How can a small helical protein cover a nonpolar patch while satisfying the charged and polar groups around it? This site on the bacterial large ribosomal subunit protein uL22 mixes leucine, valine and phenylalanine with carboxylates and amides, which are costly to bury without partners.

Target sequence: MEARALARYVRVAPRKVNQLLDLVRGQDVEAALVTLTFSKRHVSRQVEKIMRSAVANAVQAESNLDVEDLYVKEAIVGPGPIMKRWLPRAQGRATPIMKRTSHITIVVAEKSDRPKPKFKSGRAARRAGSRRSA

Starting binder: DDEEDEDEIDSILPETDDELPAPAARAAWRRFKRRFLRRLARSGNAREMRQYLYAMRPLFLEINRRAQQ

This is the structural model for those sequences.
Amino acid sequence: MEARALARYVRVAPRKVNQLLDLVRGQDVEAALVTLTFSKRHVSRQVEKIMRSAVANAVQAESNLDVEDLYVKEAIVGPGPIMKRWLPRAQGRATPIMKRTSHITIVVAEKSDRPKPKFKSGRAARRAGSRRSA
Amino acid sequence: DDEEDEDEIDSILPETDDELPAPAARAAWRRFKRRFLRRLARSGNAREMRQYLYAMRPLFLEINRRAQQ
Repeated sequence: MEARALARYVRVAPRKVNQLLDLVRGQDVEAALVTLTFSKRHVSRQVEKIMRSAVANAVQAESNLDVEDLYVKEAIVGPGPIMKRWLPRAQGRATPIMKRTSHITIVVAEKSDRPKPKFKSGRAARRAGSRRSA
Repeated sequence: DDEEDEDEIDSILPETDDELPAPAARAAWRRFKRRFLRRLARSGNAREMRQYLYAMRPLFLEINRRAQQ
């Protein structure tokens, strides 16, 4: 099973978002939520809200689903529109400020669907042959 | 520090039970709580368990909020 959540117009630059997404992509949802909750980055609050939404969608689709069975299958950021803001100035003029936005997509899926690690632990010796021939 | 963390856990669990009127949220929370209590009983680190609970609780509130909409 797989579920997703999309947040659009997040007022954080895509590069900043992607730095954080790299830390949670592929992680168990529980580990990811702990990481996000205790991260000092402002964008972490945005990403954790999106992740909760993705999990809530999964539970809606499958009410017997245990949250511990989920992992972050995809974590994607794309550029959103640039929002113009006006900073008030003397002389009746305003200075335009360009604020980057992001569209963030989080996909969660069951761990039983997760690709199994081939050699993360250096266990290649348990399998005959070279890693390239596997 | 352990005693303070344990007291917070003992407070959060029943408070959260009362905050989840939606059946889907209660079911998801109950599954998590059962597993959490098993891990807590095996853990020698009450602080880590409290942090884990703190990070996870808002998820069940969100599931509940969604089900009420």

All structures and binding effects here, however plausible, are computed rather than measured. Each design modifies the template, the best binder so far. Residues belong to the binder unless marked as the target's.

Problem: Design 1 makes R39K in helix 2 and Y52T in helix 3. R39 has no lasting target contact, while Y52 lies against target E30 and hydrogen-bonds to it. What happens?

Solution: The predicted effect is strongly negative. No reliable binding pose emerges, so contacts cannot explain why, although this template may depend on the tyrosine's hydrogen bond.

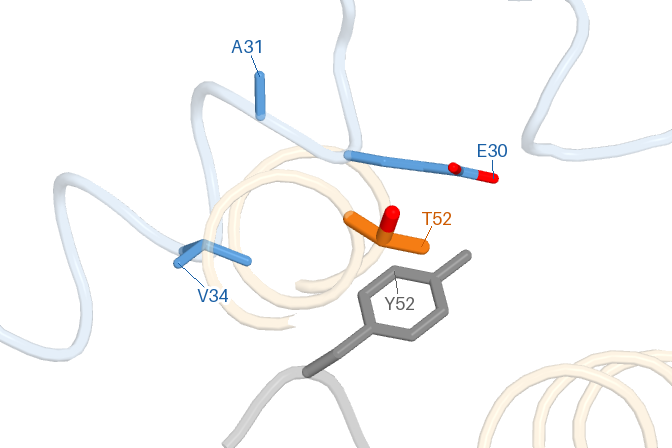
Y52T near target E30 and V34, with the old side chain gray, the new one orange and target residues blue. Throughout, dashed lines are the polar contacts of just the one model drawn; the description keeps to bonds found in a majority of the models.

Problem: Design 2 pairs R39K with R66Q. In helix 3, R66 hydrogen-bonds to target S53 and N57 and touches target A56. How does it fare?

Solution: The pair is predicted to weaken binding. K39 gains a salt bridge to target E30, but Q66 loses target S53 while keeping the other two partners. Glutamine may be too short to span all three.

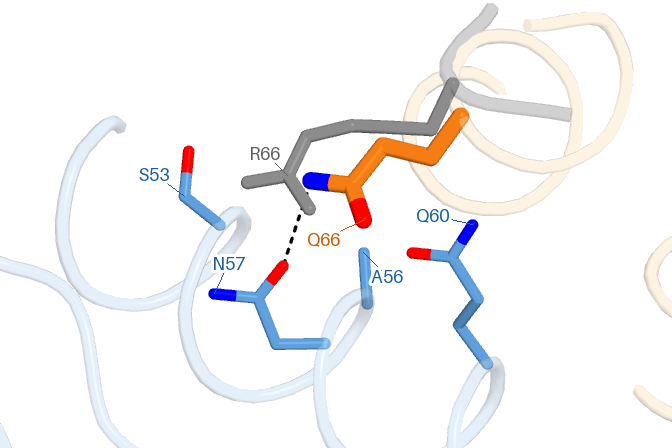
R66Q beside target S53, A56 and N57.

Problem: Design 3 makes A55E and R66E in helix 3, where A55 nestles against target V34 and T37 and R66 bonds to target S53 and N57. What follows?

Solution: This is computed to be highly unfavorable, with no dependable pose. Plausibly, one glutamate crowds a snug contact, while the other cannot donate arginine's hydrogen bonds.

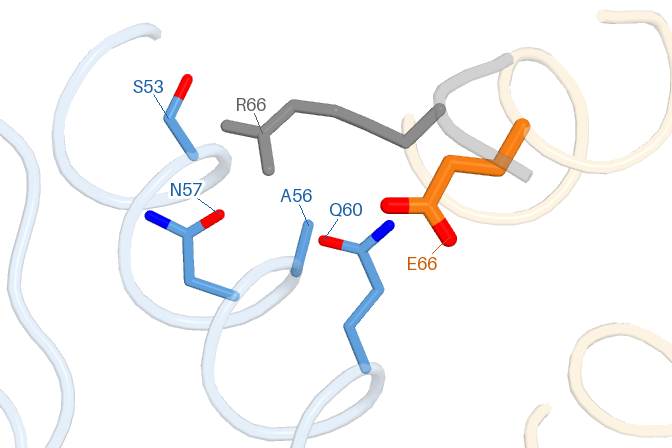
R66E beside target S53, A56 and N57.

Problem: Design 4 combines R39K, Y52T and R66Q, altering partners of target E30, S53 and N57. What is expected?

Solution: Predicted binding weakens greatly. The binder cannot be placed with confidence, perhaps because two separate polar contacts are disturbed.

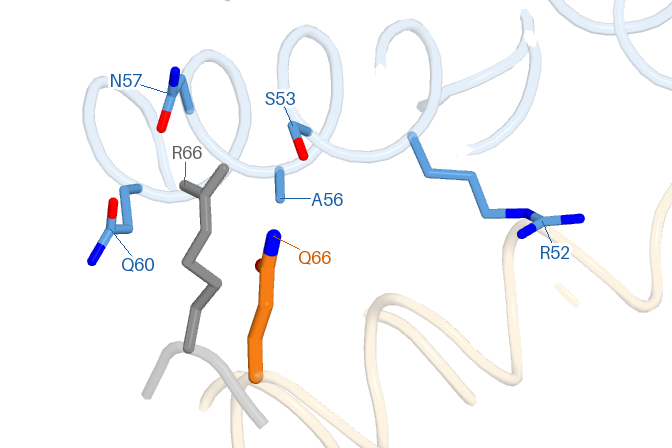
R66Q near target R52, S53 and N57.

Problem: Design 5 joins R66Q with P58A, replacing a helix 3 proline that rests on target R52. Which way does it go?

Solution: The predicted effect is negative. A58 still meets target R52, but Q66 retains only target A56. The lost hydrogen bonds apparently outweigh gains elsewhere, including a salt bridge from R31 to target D66.

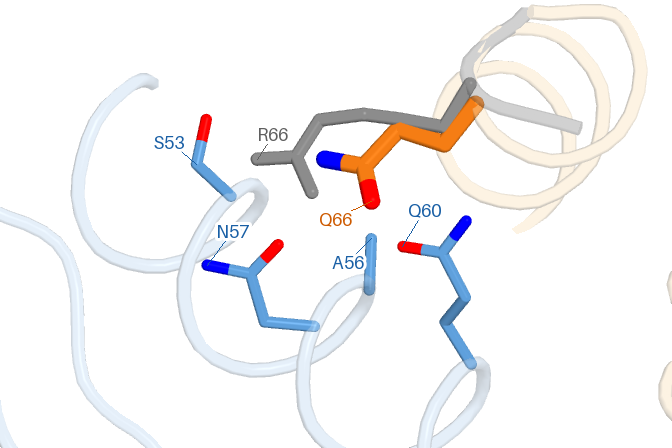
R66Q with target S53, A56 and N57.

Problem: Design 6 makes R35E, Y54G and A55T. R35 in helix 2 forms salt bridges with target E30 and E68; in helix 3, Y54 covers target T37 and F38, and A55 meets target V34 and T37. What results?

Solution: The set is computed to be very unfavorable and yields no trustworthy pose. Charge repulsion and lost aromatic packing are likely contributors, but neither is isolated.

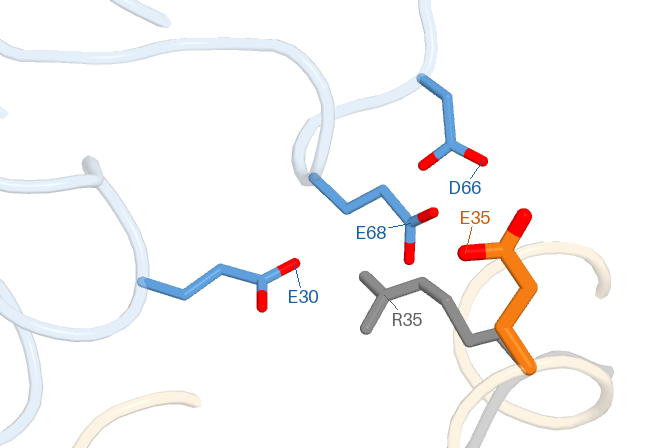
R35E near target E30, D66 and E68.

Problem: Design 7 makes Q51F, Y52N and P58G in helix 3, at residues touching target F38, E30 and R52, respectively. What is the effect?

Solution: Binding is predicted to weaken sharply. F51 and N52 keep those partners, but G58 only grazes target R52, and R35 loses its bridge to target E30, despite new contacts elsewhere. Glycine and asparagine may also favor a looser helix.

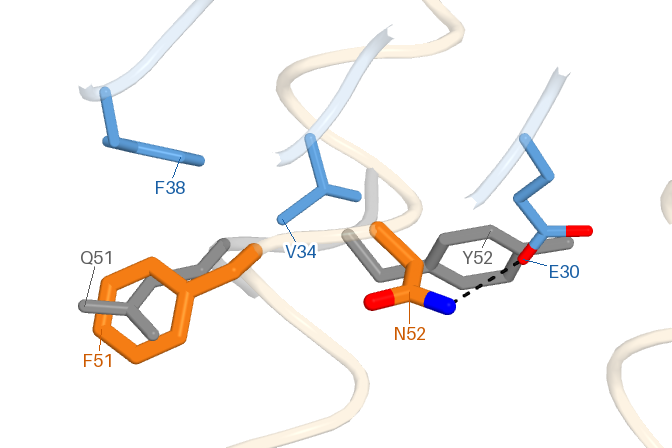
Y52N and Q51F with target E30, V34 and F38.

Problem: Design 8 makes R35Y and P58E, replacing the arginine bridging target E30 and E68 and the proline against target R52. How does it compare?

Solution: A large negative effect is predicted, without a credible pose. Tyrosine cannot form those salt bridges, which may matter, although P58E could also contribute.

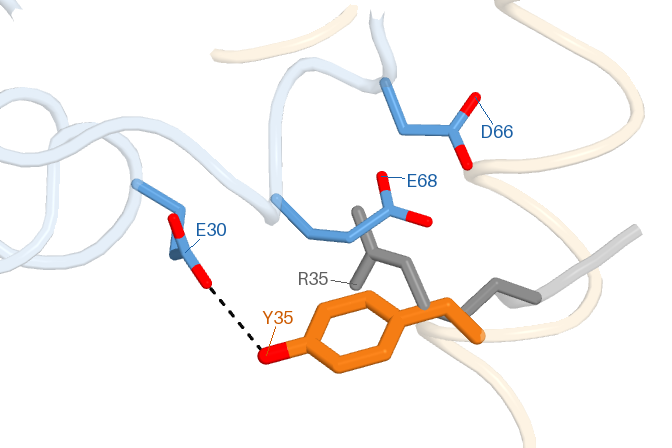
R35Y near target E30, D66 and E68.

Problem: Design 9 makes I12L, F32W and Q51R, in helices 1, 2 and 3. Of the old residues, only Q51 steadily touches the target, at its F38. What happens?

Solution: The predicted effect is positive, and this becomes the template. W32 lies against target E30 and E68 and hydrogen-bonds to the former, R51 keeps target F38, and L12 makes no steady contact. R31 and R39 gain bridges to target D66 and E68, respectively, while target E30 loses its R35 bridge and Y52 hydrogen bond. Tryptophan's ring NH plausibly suits the carboxylate, though no substitution earns sole credit.

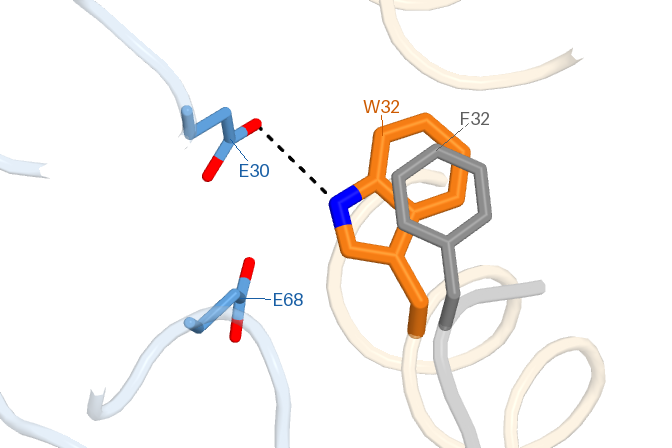
F32W beside target E30 and E68.

Problem: Design 10 makes R38M, R39L and R66G. In helix 2, R38 has no regular target partner, while R39 now bridges target E30 and E68. R66 still bonds to target S53 and N57. What follows?

Solution: The combination is computed to be strongly unfavorable. No reliable pose remains, probably because leucine and glycine cannot replace those polar interactions.

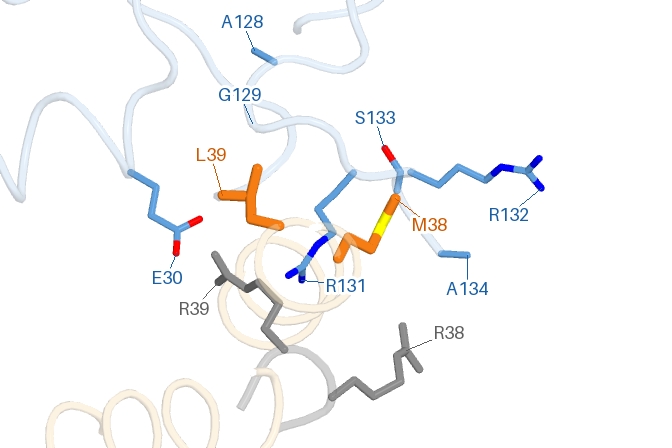
R39L and R38M with target E30, R131 and R132.

Problem: Design 11 applies R39K and Y52T to the current template, where R39 bridges target E30 and E68 and Y52 touches target E30 and V34. What is expected?

Solution: The pair is predicted to strengthen binding and joins the template. K39 keeps both bridges, T52 touches target E30, and R35 gains a bridge to target D69. The same pair fares badly in design 1, so context matters: perhaps W32, having taken over the hydrogen bond to target E30, makes tyrosine dispensable.

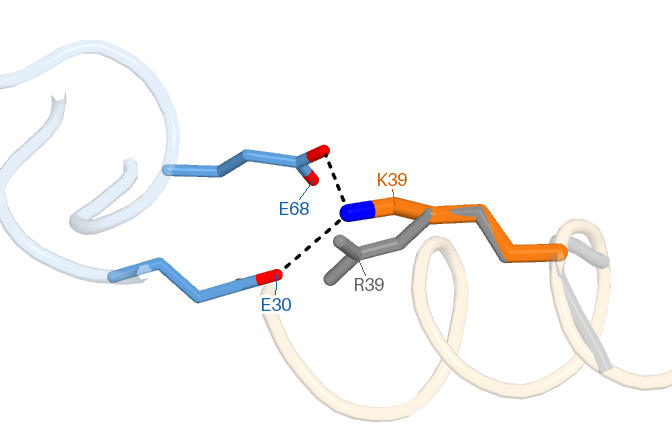
R39K beside target E30 and E68.

Problem: Design 12 makes T16V in helix 1, N45D in a loop, and R66Q. Only R66 has steady partners, target S53, A56 and N57. How does it fare?

Solution: Modelled binding is much weaker, and the pose is uncertain. R66Q is the likeliest cause, since it alone alters a direct contact.

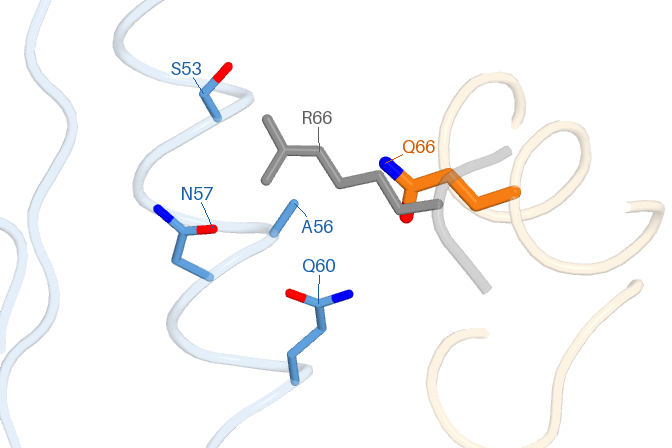
R66Q near target S53, N57 and Q60.

Problem: Design 13 combines R66Q with A24V in helix 2 and Q68R in helix 3, both at positions lacking steady target contact. What results?

Solution: The predicted effect is severely negative, with no convincing pose. A nearby arginine apparently cannot stand in for R66.

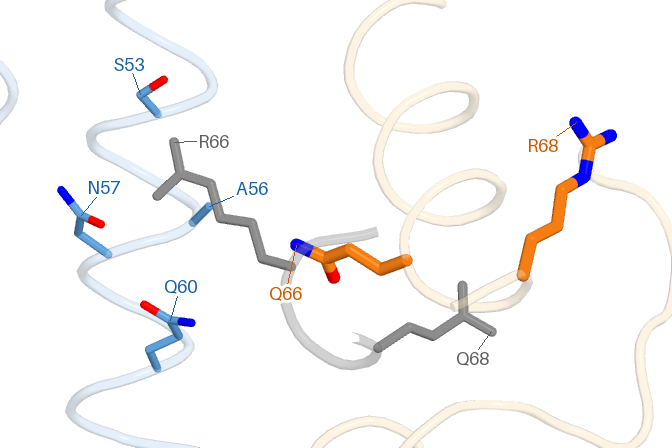
R66Q and Q68R with target S53, N57 and Q60.

Problem: Design 14 pairs R66Q with E8R, replacing a helix 1 glutamate without a consistent target partner. Which way does it go?

Solution: It is computed to be highly unfavorable. The pose is unresolved, and suspicion again falls on shortening R66.

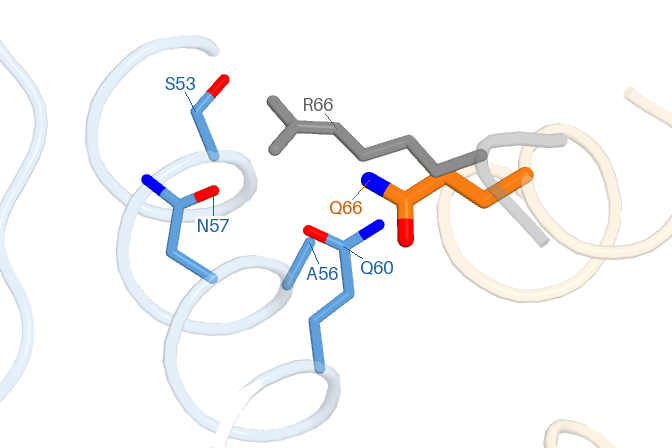
R66Q facing target S53, A56 and N57.

Problem: Design 15 makes A24V in helix 2, plus R57A and L61F in helix 3. None of the old residues steadily contacts the target. What happens?

Solution: Binding is predicted to weaken greatly. V24 now touches target S63, while A57 and F61 remain unengaged. These contacts do not explain the decline.

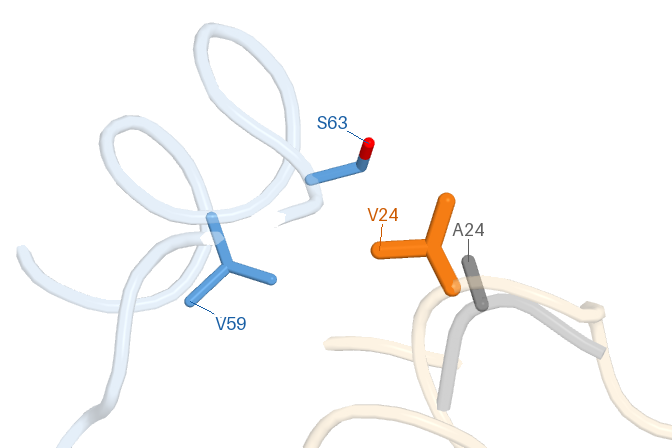
A24V near target V59 and S63.

Problem: Design 16 makes D18E, at a helix 1 position without lasting target contact, and R66Q, opposite target S53 and N57. What is the effect?

Solution: The prediction is strongly negative, with no dependable pose. Because D18E is conservative, losing the arginine seems the more probable cause.

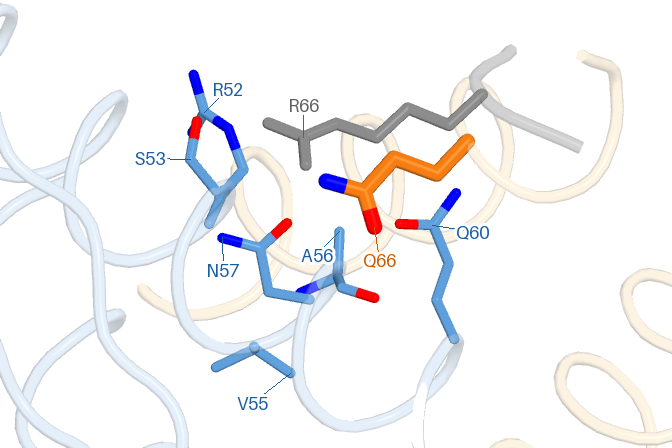
R66Q among target S53, A56 and N57.

The best overall is design 11, which carries I12L, F32W, R39K, Q51R and Y52T and is predicted to bind far better than the starting binder.

Final sequence: DDEEDEDEIDSLLPETDDELPAPAARAAWRRWKRRFLRKLARSGNAREMRRTLYAMRPLFLEINRRAQQ

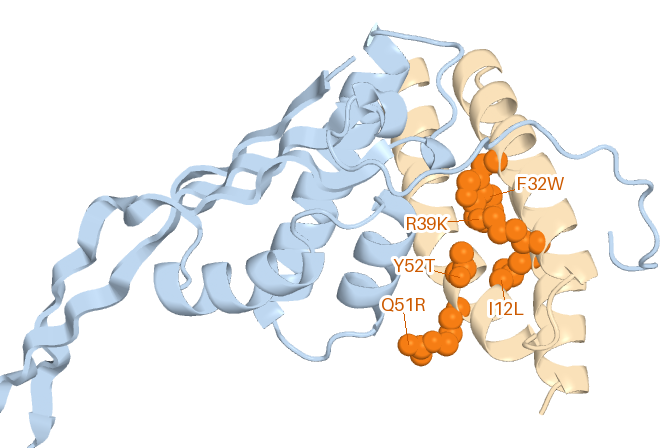
The final complex, with the target pale blue, the binder pale orange and substituted side chains as orange spheres.

The predictions favor positive side chains at binder positions 31, 35 and 39, facing target E30, D66, E68 and D69, together with tryptophan at 32 to hydrogen-bond to target E30. Threonine at 52, paired with K39, is favored only in the template containing W32, L12 and R51.

Along helix 3, the favored model has aromatic Y54 over target T37 and F38, small A55 against target V34, and P58 against target R52. Nonpolar M56, L59, F60 and I63 cover target L33, V55, V59 and V67, though these binder positions are never varied. Position 66 appears to need arginine's long reach to target S53 and N57: every design replacing it fares worse, albeit always with other substitutions.

The predictions argue against removing positive charge opposite the acidic patch, enlarging A55, putting glycine into helix 3, or assuming that residues without target contacts can change freely.